Designing a minibinder against bacterial L-rhamnose mutarotase

This site on bacterial L-rhamnose mutarotase poses a problem of mixed chemistry. It combines a largely polar loop, helices bearing both positive and negative charges, and a patch rich in tryptophan and methionine. A binder has to cover nonpolar surface while finding partners for the polar groups it takes away from water.

Target sequence: MKRKASIMFVHQDKYEEYKQRHDDIWPEMAEALKAHGAHHYSIFLDEETGRLFAYLEIEDEEKWRKMADTEVCQRWWKSMAPLMKTNSDFSPVAIDLKEVFYLD

Starting minibinder, 92 residues: QQEEEERRREIERQLKEGREQLDEQQMQQLQELMQKIASAKSKKEKQQLEAQQEQLVQQLRQQMKQRMLELAKELGGSEEQARKYYAAPYFV

Backbone model:
Amino acid sequence: MKRKASIMFVHQDKYEEYKQRHDDIWPEMAEALKAHGAHHYSIFLDEETGRLFAYLEIEDEEKWRKMADTEVCQRWWKSMAPLMKTNSDFSPVAIDLKEVFYLD
Amino acid sequence: QQEEEERRREIERQLKEGREQLDEQQMQQLQELMQKIASAKSKKEKQQLEAQQEQLVQQLRQQMKQRMLELAKELGGSEEQARKYYAAPYFV
Repeated sequence: MKRKASIMFVHQDKYEEYKQRHDDIWPEMAEALKAHGAHHYSIFLDEETGRLFAYLEIEDEEKWRKMADTEVCQRWWKSMAPLMKTNSDFSPVAIDLKEVFYLD
Repeated sequence: QQEEEERRREIERQLKEGREQLDEQQMQQLQELMQKIASAKSKKEKQQLEAQQEQLVQQLRQQMKQRMLELAKELGGSEEQARKYYAAPYFV
């Protein structure tokens, strides 16, 4: 599996709602994540800056990319868009991170 | 080795800039429609405008994909590099 990490951005007055929405993640959304090969998906918040550090492991990069085309993912993005910095298609603004260390 | 890596970074910098420029233009189109939705006077009108928004978003995603693939080709880059800037695989 490949390890993926990114930075996303939540608005500072929306931290509690961001967490609550994920605590109550739609069953269809969780199912879609798993069906597209996501594992060990964690999101960490830096409360001083609003930076979200997402980490996950994916089975296959092409399989994972198809997640963005699903109706459930696009609904999820639109529902979350008021809480965070987004692109014009409601997808989150994200910075892809380079892996610089791994210890098995 | 170092010259090739520098060229790759420059291609990706230009892809990022091109993405940001197009996204800014696309956001203007989306904001115009969002204003119409916010001022809709009936549930039926709001639903029609929201359907138009969904169609617009799909068109914008395809436009970005096409633009990133074309720009990468013009710069001598790869489809893999372009995919980085039009595919958004991250969960929110």

Nothing here is measured in a lab: every structure and every outcome is a computed prediction. Each candidate is made from the best design so far, called the baseline, and compared with it.

At the start, the binder's first helix lies against target loop residues Asn87, Ser88 and Phe90. Its second helix meets target Asp89, Phe90 and nearby helical residues. Its third helix faces target Arg65, and its terminal loop reaches target Trp64, Trp76 and His22.

1. Do Q14K, R83L and P89G render the binder less effective? No, it is predicted to be about equally effective. Binder position 14 has no lasting contact in either form. In the third helix, Leu83 still rests against target Arg65 without bringing a second positive charge close to it. In the terminal loop, Gly89 gives up proline's contact with target Trp64. A gain and a loss may cancel, or neither may matter. The baseline stays.

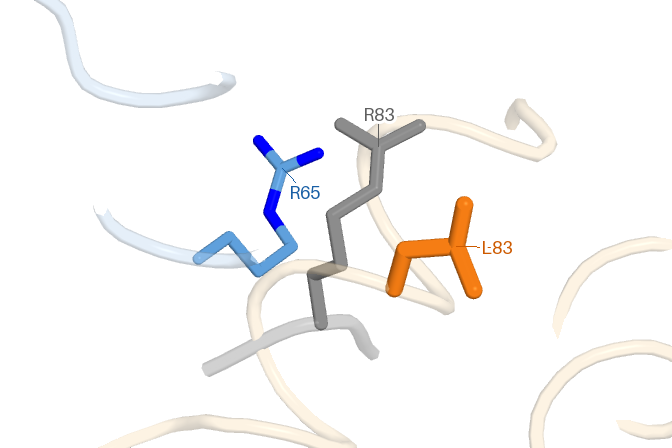
R83L beside target Arg65, with the old side chain in gray, the new one in orange and the target in blue. Throughout, dashed lines are the polar contacts of just the one model drawn; the text follows the consensus of the predictions, so the two can differ.

2. Assuming the Q26T and A88S variant were built, would it beat the baseline? Probably not; it is predicted to fall short. Binder Gln26, in the first helix, hydrogen-bonds to target Ser88, while binder Ala88 only grazes target Ala68. The candidate cannot be placed reliably on the target. Threonine may be too short to keep the bond, but either edit could be responsible.

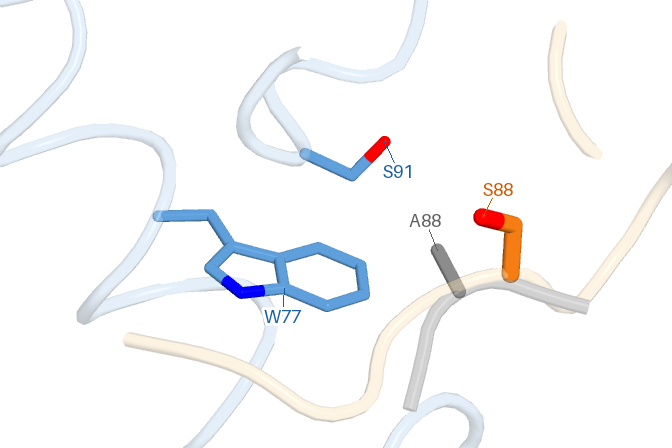
A88S, shown with target Trp77 and Ser91.

3. Does pairing D23E with E54D improve binding, or is it a liability? It improves predicted binding. In the first helix, Glu23 keeps aspartate's hydrogen bonds to the side chain and backbone of target Ser88, and now rests against Ser88 as well as Asn87. In the second helix, Asp54 forms a salt bridge to target Lys78, where Glu54 had no steady partner. The binder's terminal loop also gains contacts. Chain length may let each acid fit better, though their shares cannot be separated. Both edits enter the baseline.

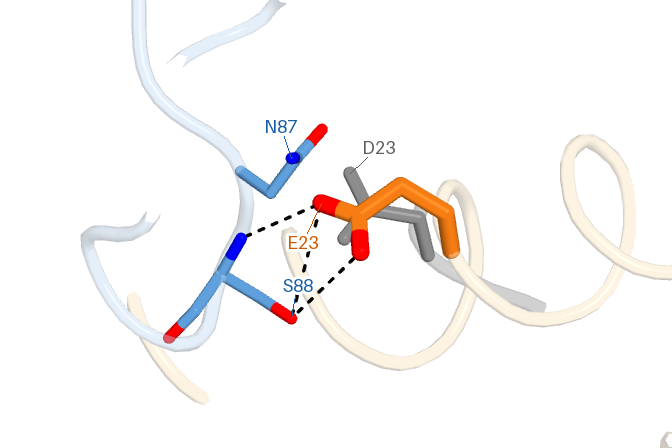
D23E beside target Asn87 and Ser88.

4. Does V57L render the binder less effective? Yes, it is predicted to be far less effective. Binder Val57, in the second helix, sits against target Asp89 and Phe90, and with leucine no dependable arrangement emerges. Both side chains are nonpolar, so the likely trouble is a space too tight for the longer one.

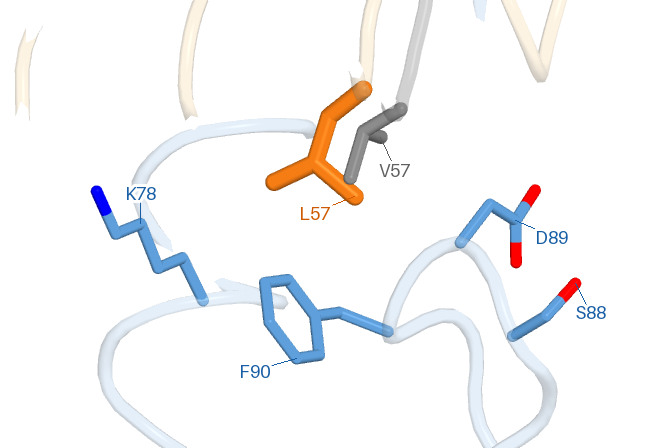
V57L among target Lys78, Ser88, Asp89 and Phe90.

5. Would a variant with M27R and R83E beat the baseline? Probably not; its computed binding falls short. Binder Met27 lies against target Asn87 and Ser88, whereas Arg27 makes only a backbone hydrogen bond to Ser88. Binder Glu83 turns the repulsion with target Arg65 into a salt bridge, but the binder shifts, and its Gln26 and Pro89 lose contacts. The new charge pair apparently cannot repay these losses.

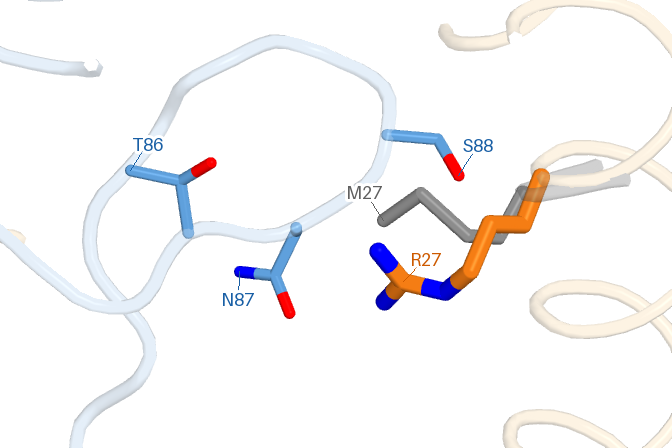
M27R beside target Thr86, Asn87 and Ser88.

6. Do Y90F and V92H improve binding, or are they a liability? Neither; they are predicted to be neutral. In the binder's terminal loop, Phe90 keeps tyrosine's packing but lacks the hydroxyl that bonded to target Asp96. Binder His92 retains the backbone bonds to target Tyr18 and His22 and most of valine's nonpolar contacts. Backbone bonds need no particular side chain, which may explain the tolerance. Neither edit is kept.

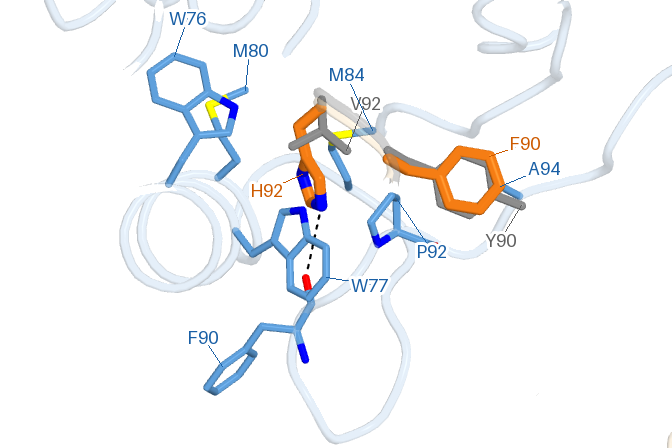
V92H and Y90F with target Trp76, Trp77, Met80, Met84, Phe90, Pro92 and Ala94.

7. Do E23D and R61E render the binder less effective? Yes, modelled binding is far weaker. Binder Arg61, in the second helix, forms salt bridges with target Asp69 and Asp89, so glutamate would put a negative charge beside two others. No trustworthy placement results. Since Asp23 was compatible with the starting complex, the charge reversal is the likelier main cause.

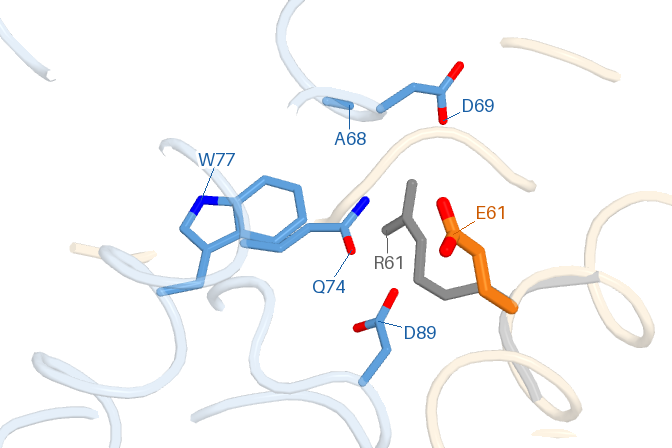
R61E laid onto the earlier design's pose, near target Asp69, Gln74 and Asp89.

8. If P89G were built alone, would it beat the baseline? Probably not; they are expected to be about even. Binder Pro89 leans on target Trp64, Arg65 and Ala68, while glycine only skims other residues. Binder Tyr90 loses contacts, but binder Val92 gains target Leu33, Tyr41 and Trp76. The more flexible loop seems to find an equivalent arrangement. Proline stays in the baseline.

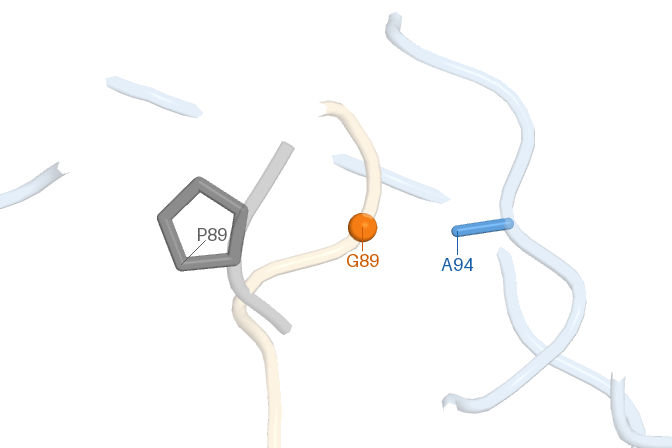
P89G near target Ala94, with the old binder laid onto the new pose.

9. Do E23L, L30I and L60S improve binding, or are they a liability? They are a predicted liability. Binder Leu23 still touches target Asn87 and Ser88 but cannot supply glutamate's hydrogen bonds. Binder Ile30 keeps target Phe90 and loses Ser88, which binder position 60 scarcely reaches in either form. A looser hold on that serine plausibly explains the decline.

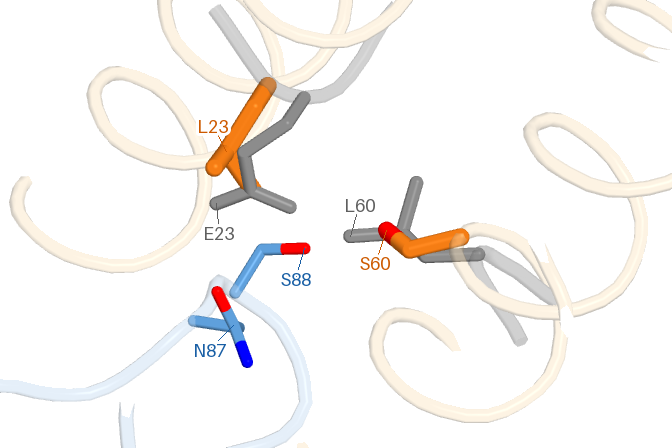
E23L and L60S beside target Asn87 and Ser88.

10. Do R19K, E23Y and R61Q render the binder less effective? Yes, far less so in the prediction, which finds no convincing bound arrangement. Binder Arg19 only brushes target Asn87, so it probably has little to lose. Tyr23 removes the carboxylate that bonds to target Ser88, and neutral Gln61 cannot form salt bridges with target Asp69 and Asp89. Either loss could contribute.

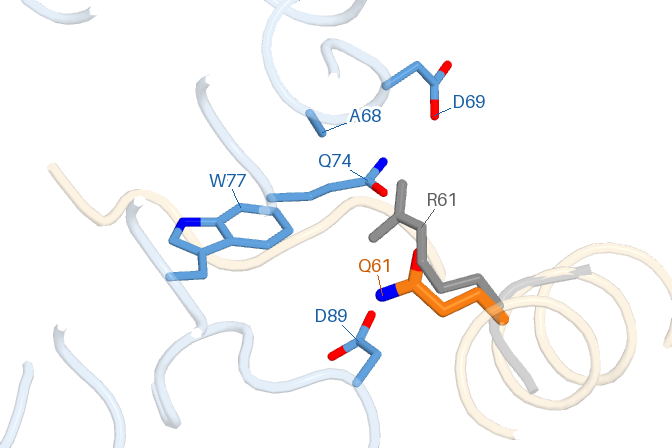
R61Q laid onto the earlier design's pose, near target Asp69, Gln74 and Asp89.

11. Assuming the V57M variant were built, would it beat the baseline? Probably not; it is predicted to fall far short. Methionine is more flexible than leucine, yet it too leaves the binder without a reliable placement. Together, the two results suggest that the space against target Asp89 and Phe90 suits a compact side chain such as valine.

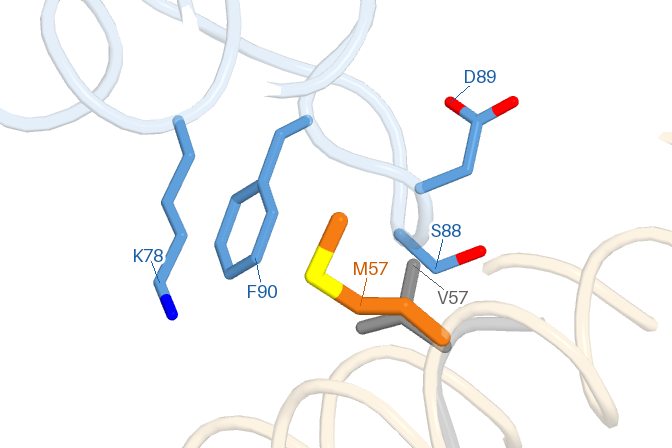
V57M among target Lys78, Ser88, Asp89 and Phe90.

12. Does L60F improve binding, or is it a liability? It improves computed binding. Leu60, in the binder's second helix, hardly reaches target Ser88, whereas phenylalanine settles against it. The broad ring probably fills spare room, only a helical turn from binder position 57, where added bulk is penalized. L60F joins the baseline.

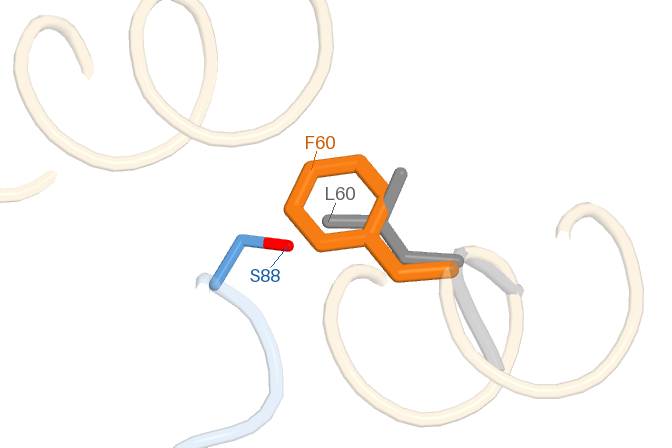
L60F beside target Ser88.

13. Do Q26T and Y90V render the binder less effective? Yes, predicted binding drops sharply. Binder Thr26 touches target Ser88 without glutamine's hydrogen bond, and neighboring Met27 loses target Asn87. Binder Val90 gives up tyrosine's packing against target Ser6 and Ala94 and its bonds to Trp77 and Asp96, moving to Trp64, Met67 and Ala68. Q26T is now part of two setbacks, which makes it suspect, although neither isolates it.

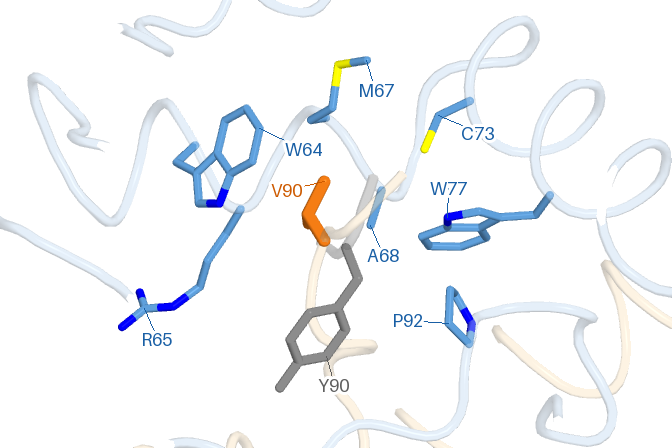
Y90V with target Trp64, Met67, Ala68 and Trp77.

14. Would a variant with M34Q, R83L and P89G beat the baseline? Most likely, yes, according to the prediction. Gln34, in the first helix, just reaches target Phe90, where methionine had no steady contact. Binder Leu83 relieves the repulsion with target Arg65, and Gly89 releases target Trp64 and Arg65. Meanwhile, binder Tyr86 gains a hydrogen bond to target Asp69, and binder Tyr90 and Phe91 pick up target Ala68 and Leu56, respectively. This rearrangement may supply the gain. However, R83L and P89G were both in the neutral first candidate, so the benefit may depend on M34Q or on the altered baseline. All three edits are carried forward.

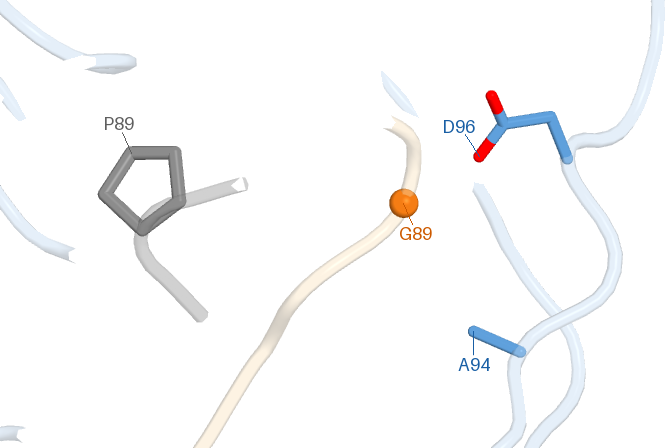
P89G near target Ala94 and Asp96, with the old binder laid onto the new pose.

15. Do Q35A, K84E and Y90L improve binding, or are they a liability? Neither; the modelled effect is neutral. Binder position 35 makes no lasting contact. Binder Lys84 grazes target Arg65, while Glu84 approaches the like charge of target Glu61. Binder Leu90 keeps tyrosine's contacts with target Arg65, Ala68 and Trp77 and adds Trp64 and Met67, perhaps offsetting that repulsion. The baseline is unchanged.

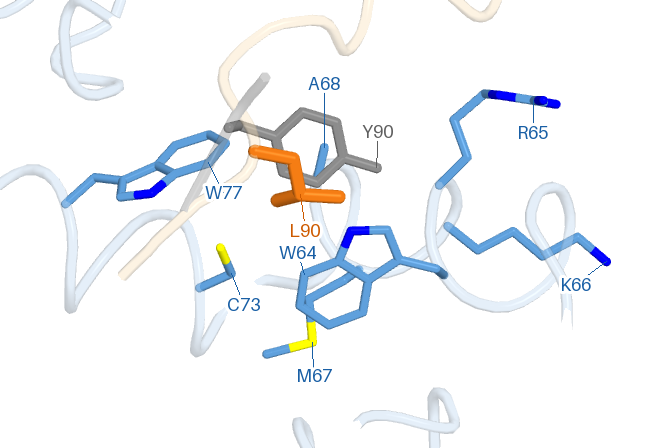
Y90L with target Trp64, Arg65, Met67, Ala68 and Trp77.

16. Does E23S render the binder less effective? Yes, it is predicted to be less effective. Binder Glu23 lies against target Asn87 and Ser88 and hydrogen-bonds to the latter, while Ser23 makes only glancing contact. Polarity alone is apparently not enough here, because the side chain also has to reach its partner.

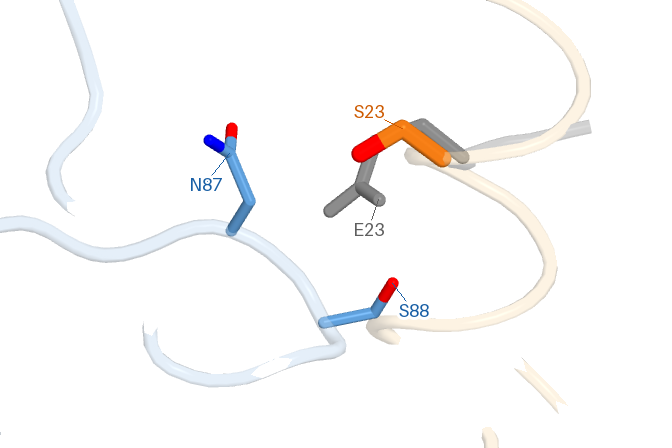
E23S beside target Asn87 and Ser88.

17. If the R61D variant were built, would it beat the baseline? Probably not; it is expected to fall far short. In this baseline, binder Arg61 hydrogen-bonds to target Gln74 and holds target Asp89 through both its charge and its backbone. With aspartate, the binder's placement becomes uncertain. A short acid would probably lose those bonds and repel Asp89, consistent with the other candidates that remove this arginine.

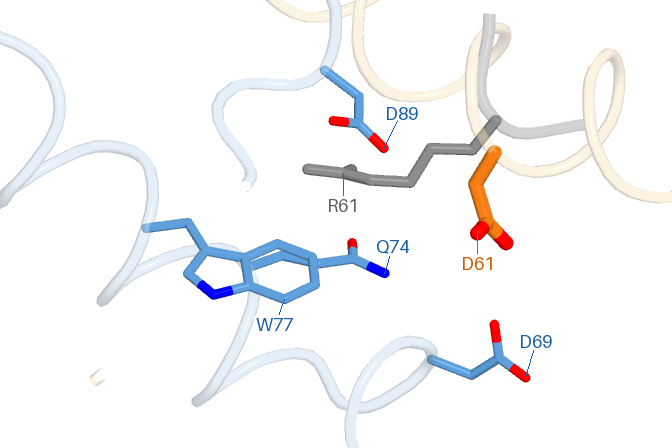
R61D laid onto the earlier design's pose, near target Asp69, Gln74 and Asp89.

18. Do M27R, F60Y and Y90F improve binding, or are they a liability? They are a large predicted liability. Binder Arg27 trades methionine's packing against target Asn87 and Ser88 for a bond to the backbone of Thr86. Binder Tyr60 still rests on target Ser88. Binder Phe90 leaves target Arg65, Ala68 and Trp77 for Trp64. Lost packing is a plausible cause, and M27R accompanied an earlier decline, but the blame cannot be assigned to one edit.

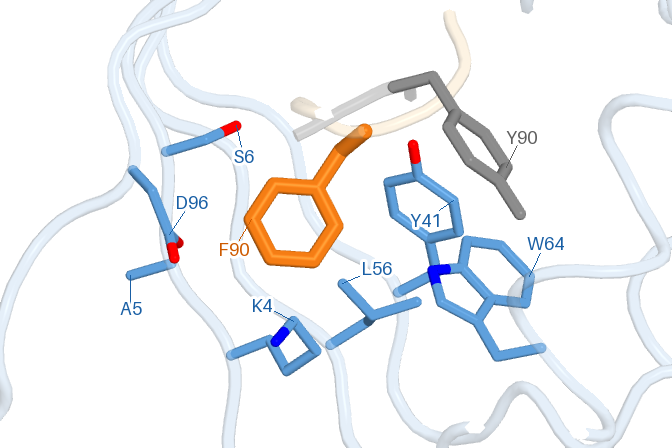
Y90F with target Lys4, Ser6, Tyr41, Leu56, Trp64 and Asp96.

The best design is candidate 14, which carries D23E, M34Q, E54D, L60F, R83L and P89G. It is predicted to bind far better than the starting design, with a confidently modelled interface.

Final sequence: QQEEEERRREIERQLKEGREQLEEQQMQQLQELQQKIASAKSKKEKQQLEAQQDQLVQQFRQQMKQRMLELAKELGGSEEQALKYYAAGYFV

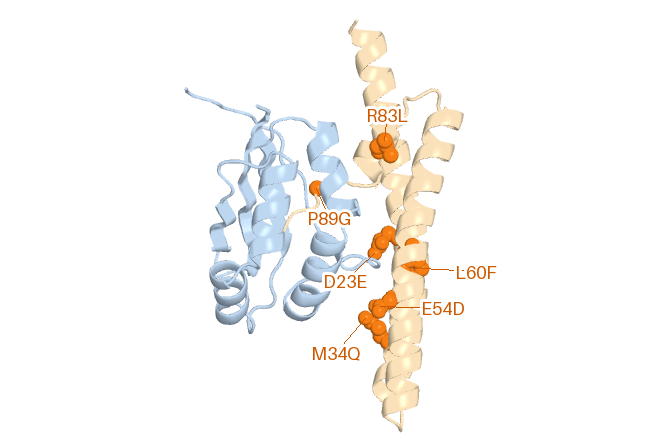
The whole final complex, with the target in pale blue, the binder in pale orange and side chains that differ from the start as orange spheres.

The predictions favor a binder that closely surrounds the target loop from Asn87 to Phe90. On the binder's first helix, that means hydrogen-bonding side chains long enough to reach target Ser88, namely Glu23 and Gln26, supported by nonpolar Met27 and Leu30. On its second helix, it means compact Val57, a broad ring at Phe60, and long, positive Arg61 beside target Asp89. Binder Asp54 adds a salt bridge to target Lys78, although its separate worth is untested.

The binder's far end appears more adaptable. The favored arrangement sets its uncharged Leu83 against target Arg65 and its Tyr86 beside target Asp69, while its Phe91 and Val92 provide nonpolar packing and backbone bonds around the target's tryptophans. Binder position 90 seems to accept several large, mostly nonpolar side chains, depending on context.

The predictions argue most clearly against lengthening binder Val57, replacing Arg61 with an acid, or shortening Glu23 to serine. They also cast doubt on threonine at binder position 26, arginine at 27, glutamine at 61 and valine at 90, though these appear only alongside other edits.